# Tuning a nanobody against tetratricopeptide repeat protein 19

The starting design is a nanobody that lays its CDR3 loop across helices of mitochondrial tetratricopeptide repeat protein 19 from Eupercaria.

Target sequence, possibly a single domain: MSDLATVLDLRGLHAEALALVRRAVDLSRSAGHPDQHVLLGNMAGILLHTGRLEDSVRFYLEALGLARQAGDQEAVDQIHLGLQEVKKRDQERKEKEEAAQK

Starting nanobody: DVQLVESGGGLVQAGGSLRVSCAASGRTSSLYLMGWFRQAPGKEREFVAAIILSADTTYYADSVKGRFTISRDSAKNTVYLQMNSLKPEDTAVYYCAASRFLNLDGPPDPKTYYYWGQGTQVTVSS

Modelled complex:
Amino acid sequence: MSDLATVLDLRGLHAEALALVRRAVDLSRSAGHPDQHVLLGNMAGILLHTGRLEDSVRFYLEALGLARQAGDQEAVDQIHLGLQEVKKRDQERKEKEEAAQK
Amino acid sequence: DVQLVESGGGLVQAGGSLRVSCAASGRTSSLYLMGWFRQAPGKEREFVAAIILSADTTYYADSVKGRFTISRDSAKNTVYLQMNSLKPEDTAVYYCAASRFLNLDGPPDPKTYYYWGQGTQVTVSS
Repeated sequence: MSDLATVLDLRGLHAEALALVRRAVDLSRSAGHPDQHVLLGNMAGILLHTGRLEDSVRFYLEALGLARQAGDQEAVDQIHLGLQEVKKRDQERKEKEEAAQK
Repeated sequence: DVQLVESGGGLVQAGGSLRVSCAASGRTSSLYLMGWFRQAPGKEREFVAAIILSADTTYYADSVKGRFTISRDSAKNTVYLQMNSLKPEDTAVYYCAASRFLNLDGPPDPKTYYYWGQGTQVTVSS
């Protein structure tokens, strides 16, 4: 299910991708799935790609907490890279908005 | 703990073909994305091709479109790069890469890939 959502995202069908990944995350939460943090991290990545930066941060932070609890250092490292990119894009957006107001 | 092992590199004349492969072992069931990068001496590692393992969706760098084909076998643990119409500028070490995660730039961004193989040399003579 999450793999189909990623394919849809890479072909520009972001709304469908988000809906599919949301369902996979919800199912994963109810089952206590050991890779739930990976699904959340990929959801945050789709949100980042579509410019939904605030939502992306929320999912990255949840994924980060679960990755740390799982002892999954690879996931921790990858989620940190995602958060750094959100911060960069948020700052670029604010700078463009300030320039446009002149 | 995923290990990637490339094979199939070698020397080939311009215009020729070569197939390289990448075998994944270890905890492979969580892999999402596999791809190929290459690095020529003195240059940065560059994206070549990638495949999403569950959907067989493929991505290619513009410099290789129409000449290279990424594929995988049905067992889902091995990916291949078929390289046709090879040119001297294709000479490089070819690295297999894999990830459980997708970042903003998706398959072309080397930061997307956490696992890397040791590389296999491809040399295209004129």

Numbering runs sequentially along each chain, not by an antibody scheme. Binder Arg100 forms salt bridges with target Asp72 and Glu74, while Phe101 rests against target Val38, Gly41, Ala75 and Gln78. The loop's backbone hydrogen-bonds to target Asn42 and His49, and Arg27 in CDR1 pairs with target Asp35.

All structures and binding outcomes here are computed, not measured. Each variant changes binder residues in the parent, the best design so far, and its changes carry forward only where stated.

## Y59D/R100Y

Problem: What is the binding consequence of Y59D/R100Y?

Solution: Greatly reduced predicted binding, with no reliable pose. In the parent, Tyr59 touches target Leu10 and Arg100 pairs with two target acids. Losing either interaction could contribute.

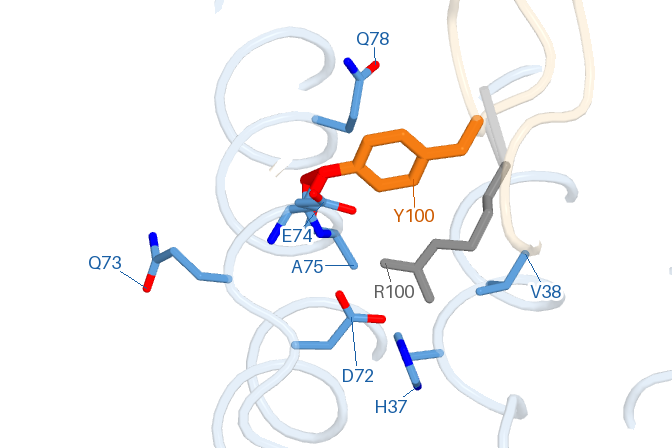
R100Y near target Asp72 and Glu74, with the old side chain gray, the new orange and target residues blue. Dashes in these pictures mark polar contacts in a single prediction; the text goes by what most predictions agree on, which may be fewer bonds.

## S54N/L104S/Y114D

Problem: Does S54N/L104S/Y114D make the binder stickier?

Solution: No, it is predicted to be far less sticky and cannot be placed confidently. Serine shortens Leu104, which lies against target His49 and Glu85, and Asp114 may repel target Glu74. Ser54 has no stable contact to lose.

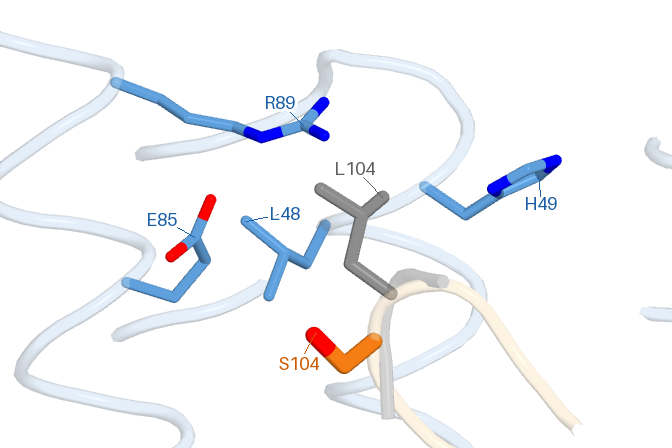
L104S laid onto the parent's pose, near target His49 and Glu85.

## K111R/Y115W

Problem: What happens to binding with K111R/Y115W?

Solution: It is predicted to rise, and this becomes the parent. Arg111 brushes target Leu81 and Glu85 as well as Gln78. Trp115 stays against target Glu74 without tyrosine's hydrogen bond. Binder Leu104 gains a backbone bond to target Arg89, while Arg27 loses its salt bridge. Neither change can be credited alone.

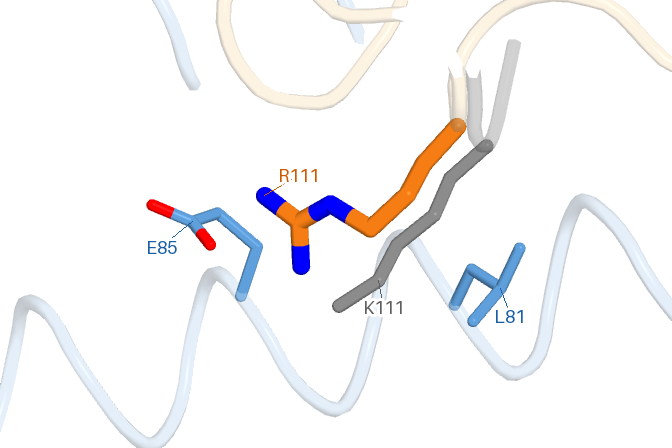
K111R near target Leu81 and Glu85.

## R100N/N103S/D105W

Problem: How does R100N/N103S/D105W affect binding?

Solution: Modelled binding is greatly reduced, and no dependable pose emerges. Arg100's salt bridges and Asp105's bridge to target Arg89 become impossible, and Asn103's bond to the target Gln78 backbone may go too.

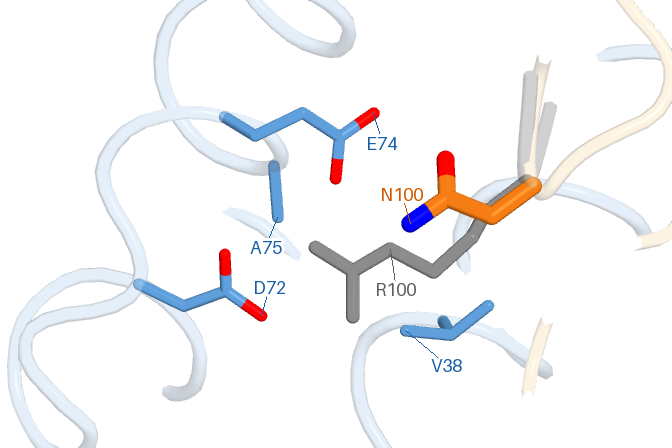
R100N laid onto the parent's pose, near target Asp72 and Glu74.

## T57I/F101N

Problem: Is the binder stickier with T57I/F101N?

Solution: No, it is computed to be much less sticky, with an uncertain pose. Thr57 has no steady partner, so the likelier cause is replacing Phe101's ring with a small polar amide at the target's Val38, Gly41 and Ala75 patch.

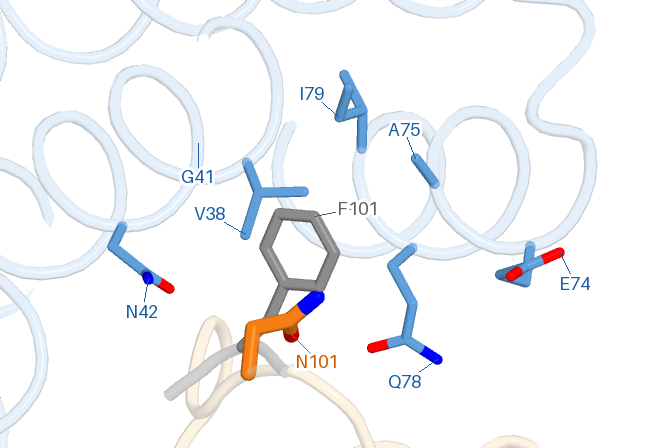
F101N among target Val38, Gly41, Ala75 and Gln78.

## G106S/Y114G

Problem: What happens to binding with G106S/Y114G?

Solution: It is expected to stay put. Gly114 gives up tyrosine's packing and its hydrogen bond to target Asp77, and Ser106 only grazes target Glu85. The pose shifts, and new hydrogen bonds to target His49 and Gln78 may compensate.

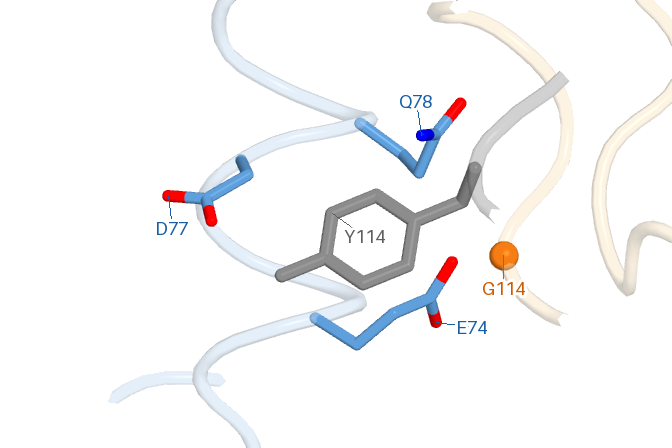
Y114G beside target Glu74, Asp77 and Gln78.

## L102T/N103L/Y114D

Problem: What is the binding consequence of L102T/N103L/Y114D?

Solution: Sharply reduced predicted binding, without a trustworthy pose. Threonine shortens Leu102, which touches target Leu10, and Leu103's side chain cannot hydrogen-bond. Since glycine is tolerated at 114, aspartate's charge near target Glu74 and Asp77 is more suspect than the missing ring.

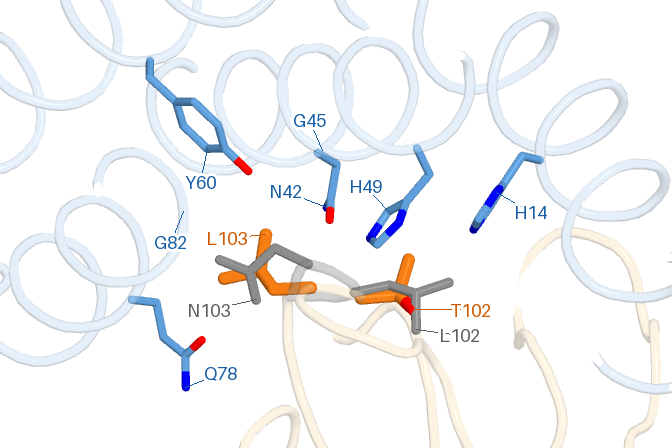
N103L and L102T near target Asn42, His49 and Gln78.

## N103D/R111Q/Y114V

Problem: Does N103D/R111Q/Y114V make the binder stickier?

Solution: No, it is modelled as far less sticky and finds no convincing placement. Besides losing Tyr114's ring, the loop becomes more negative, which probably suits target Glu74, Asp77 and Glu85 poorly.

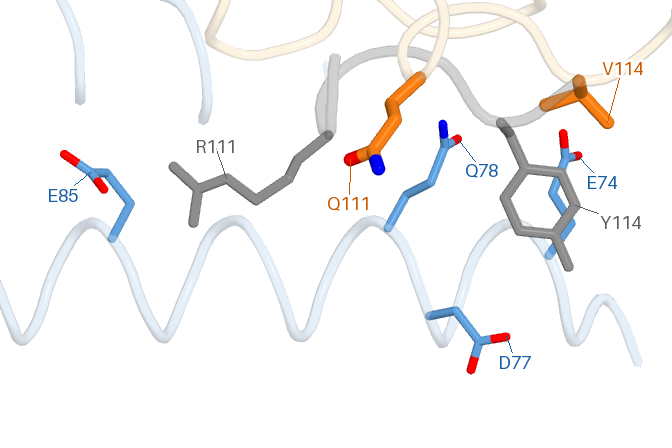
Y114V and R111Q near target Glu74, Asp77, Gln78 and Glu85.

## Y32W/R100N/P107L

Problem: What happens to binding with Y32W/R100N/P107L?

Solution: It is predicted to fall steeply, leaving the pose unresolved. Tyr32 and Pro107 lack steady contacts in the parent. Suspicion falls on the lost Arg100 salt bridges, though added bulk or altered loop shape could also matter.

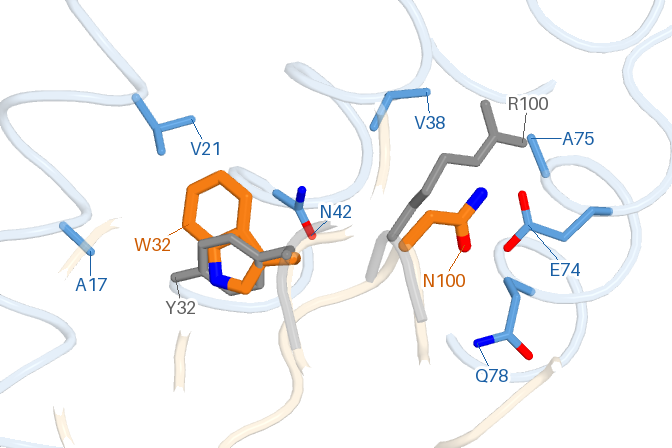
R100N and Y32W laid onto the parent's pose, near target Val38, Asn42 and Glu74.

## F101L/L104A

Problem: How does F101L/L104A affect binding?

Solution: Computed binding is reduced. Leu101 keeps target Val38, Gly41 and Gln78 but loses Glu74 and Ala75. Ala104 loses packing against target Leu81 and Glu85, plus backbone bonds to His49 and Arg89. Both smaller side chains seem to fill the surface less well.

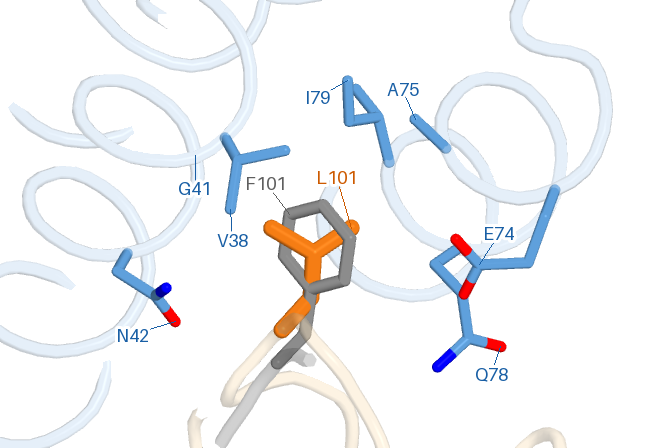
F101L among target Val38, Gly41, Ala75 and Gln78.

## L104I/D105Y

Problem: Is the binder stickier with L104I/D105Y?

Solution: No, it is predicted to be about equally sticky. Ile104 retains leucine's packing without its backbone bonds, and Tyr105 gives up the bridge to target Arg89. The pose shifts, trading some CDR3 packing for CDR1 contacts with target Glu16, Leu20 and Asp35.

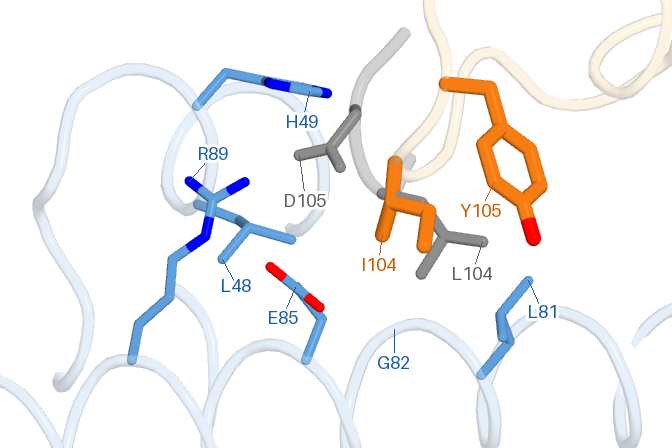
L104I and D105Y near target Leu81, Glu85 and Arg89.

## N103E/R111L

Problem: What happens to binding with N103E/R111L?

Solution: It is expected to drop sharply, and no clear pose forms. An acid replaces Asn103, which bonds to the target Gln78 backbone, and Arg111's positive charge disappears near target Glu85. Repulsion is again plausible.

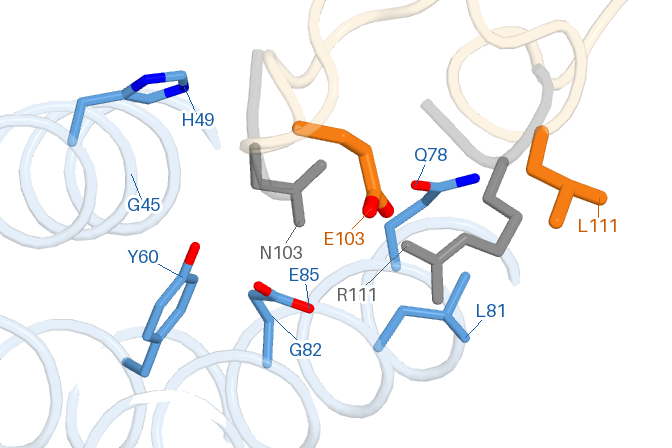
N103E and R111L near target Gln78, Leu81 and Glu85.

## T57Q/R111N

Problem: What is the binding consequence of T57Q/R111N?

Solution: Reduced predicted binding. Gln57 merely skims target Val7 and Arg11. The shorter, neutral Asn111 no longer reaches target Leu81 or Glu85, and binder Leu104 loses its bond to target Arg89, which may explain the decline.

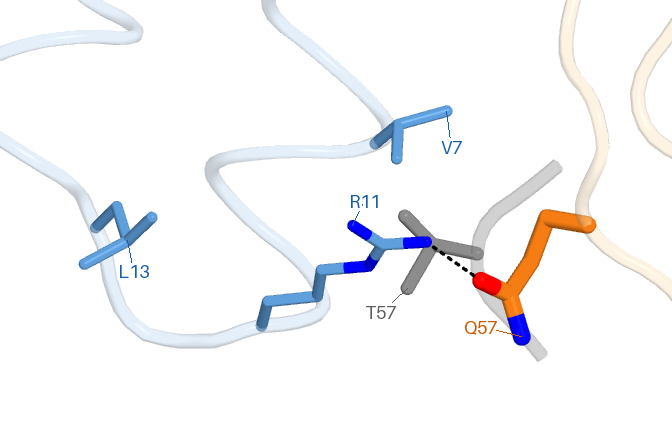
T57Q near target Val7, Arg11 and Leu13.

## Y32K/I52V

Problem: Does Y32K/I52V make the binder stickier?

Solution: Yes, it is modelled as stickier and becomes the parent. Where Tyr32 has no steady partner, Lys32 forms a salt bridge with target Asp3, hydrogen-bonds to Thr6 and lies against Thr6 and Asn42. Val52 just grazes target Leu10, so the contacts point toward lysine without isolating it.

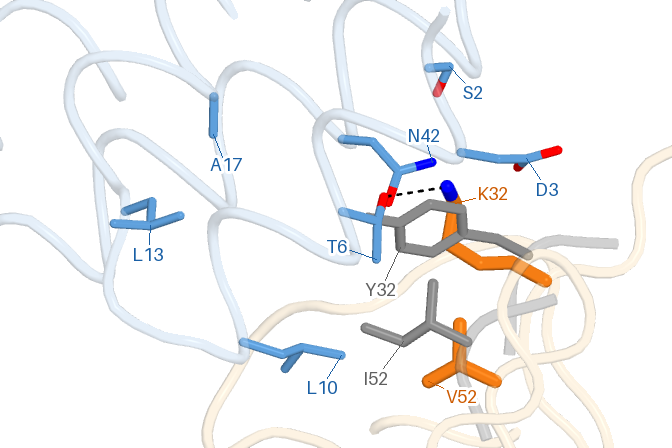
Y32K and I52V near target Asp3, Thr6, Leu10 and Asn42.

## L33K/N103L/Y114G

Problem: What happens to binding with L33K/N103L/Y114G?

Solution: It is predicted to go up, and all three changes carry forward. Leu103 packs against target Glu85, whereas Asn103 makes only glancing contacts in this parent. Gly114 sheds tyrosine's packing, and Lys33 has no stable partner. Elsewhere, binder Arg27 regains target Asp35, Leu104 moves from target Glu85 onto His49, and Arg111 swaps a bridge to target Glu85 for a backbone bond to Gln78. N103L also appears in L102T/N103L/Y114D, so its context evidently matters.

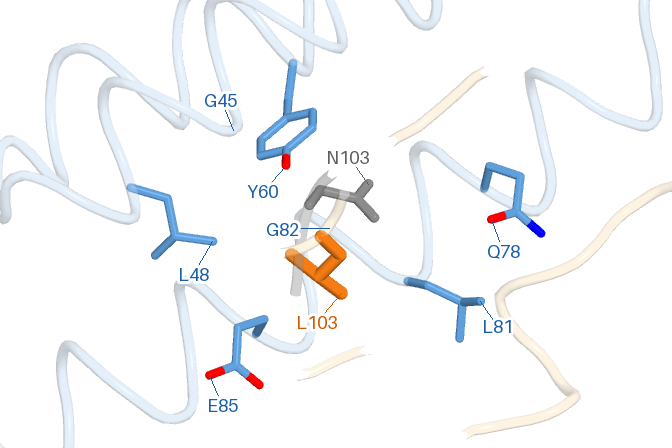
N103L near target Leu81, Gly82 and Glu85.

## D105A/P107I/W115Y

Problem: How does D105A/P107I/W115Y affect binding?

Solution: Computed binding is enhanced, making this the parent. Ala105 forfeits the bridge to target Arg89 but rests against Glu85, plausibly relieving repulsion between two acids. Ile107 makes no lasting contact, and the restored Tyr115 touches target Glu74 more lightly than tryptophan does. The contributions cannot be separated.

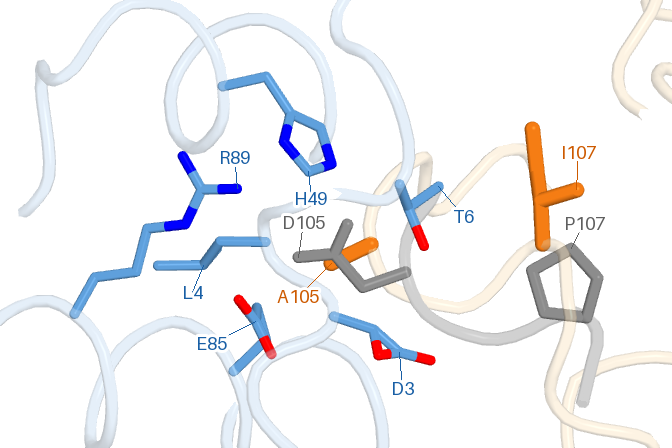
D105A and P107I with target Thr6, His49, Glu85 and Arg89.

## L104V/Y113R

Problem: Is the binder stickier with L104V/Y113R?

Solution: No, it is predicted to be far less sticky. Arg113 gains a salt bridge to target Asp77, but the shorter Val104 loses target His49. Binder Leu103 also leaves target Gly82 and Glu85, and Lys32 leaves target Asn42. The new charge pair apparently cannot repay the lost packing.

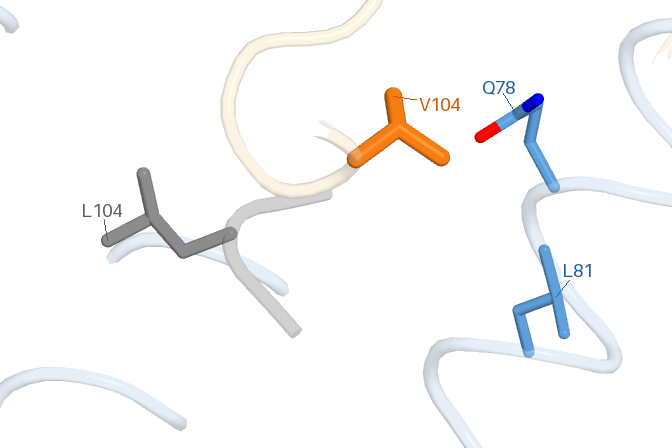
L104V, with the parent laid onto the new pose, near target Gln78 and Leu81.

## S54T/L103D/T112N

Problem: What happens to binding with S54T/L103D/T112N?

Solution: It is expected to go down. Asp103 loses leucine's packing against target Leu81, Gly82 and Glu85 and brings a like charge near Glu85. That probably outweighs Thr54's new contact with target Asp3. Position 112 keeps the same faint contacts.

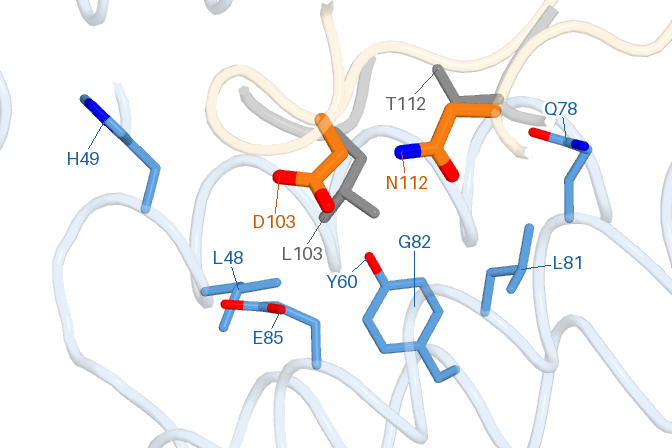
L103D and T112N near target Gln78, Leu81, Gly82 and Glu85.

## R100Y/T112S

Problem: What is the binding consequence of R100Y/T112S?

Solution: Essentially unaltered predicted binding. Tyr100 loses the salt bridges and target Val38 but keeps its backbone bond to target Asn42, while Ser112 stays peripheral. Binder Gly114 and Tyr115 gain contacts with target Glu74, perhaps compensating. Arg100 is thus replaceable here, so the earlier losses cannot simply be pinned on it.

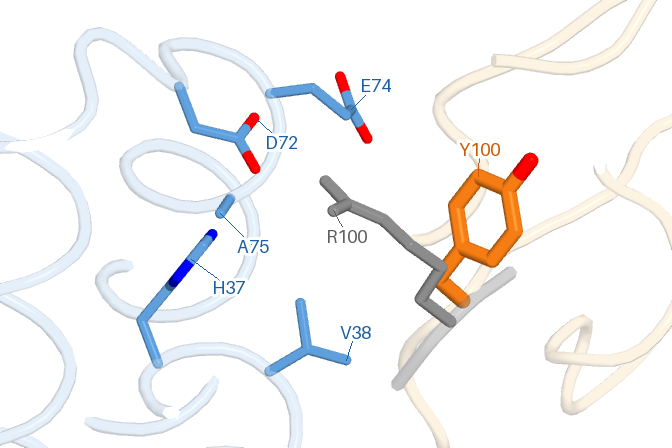
R100Y near target Val38, Asp72 and Glu74.

## What does this target want from a binder?

The best design is the parent that emerges from D105A/P107I/W115Y. It carries Y32K/L33K/I52V/N103L/D105A/P107I/K111R/Y114G, has a confidently modelled interface and is predicted to bind far better than the start.

Final nanobody: DVQLVESGGGLVQAGGSLRVSCAASGRTSSLKKMGWFRQAPGKEREFVAAIVLSADTTYYADSVKGRFTISRDSAKNTVYLQMNSLKPEDTAVYYCAASRFLLLAGIPDPRTYGYWGQGTQVTVSS

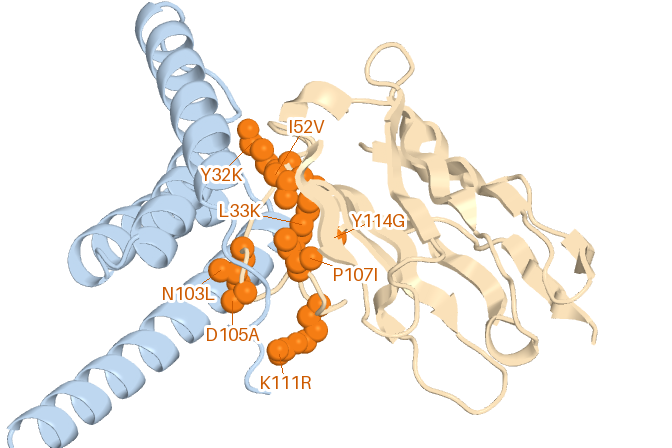
The final complex, with the target pale blue, the binder pale orange and side chains that differ from the start as orange spheres.

The predictions favor a hydrophobic CDR3 stretch along the target's helices: Phe101 on the target's Val38, Gly41 and Ala75 patch, Leu103 against target Leu81, Gly82 and Glu85, a full-sized aliphatic residue at 104 near target His49, and neutral Ala105 beside target Glu85. The backbone at binder positions 100 and 102 holds target Asn42.

Around this core they favor positive side chains at binder positions 27, 32 and 111. Arg100 matches target Asp72 and Glu74, although tyrosine is tolerated there in the final setting, and position 114 needs no side chain.

They disfavor variants that shrink 101 or 104, put acids at 103 or 114, or remove the charge at 111. Because every variant combines changes, each of these preferences remains an inference.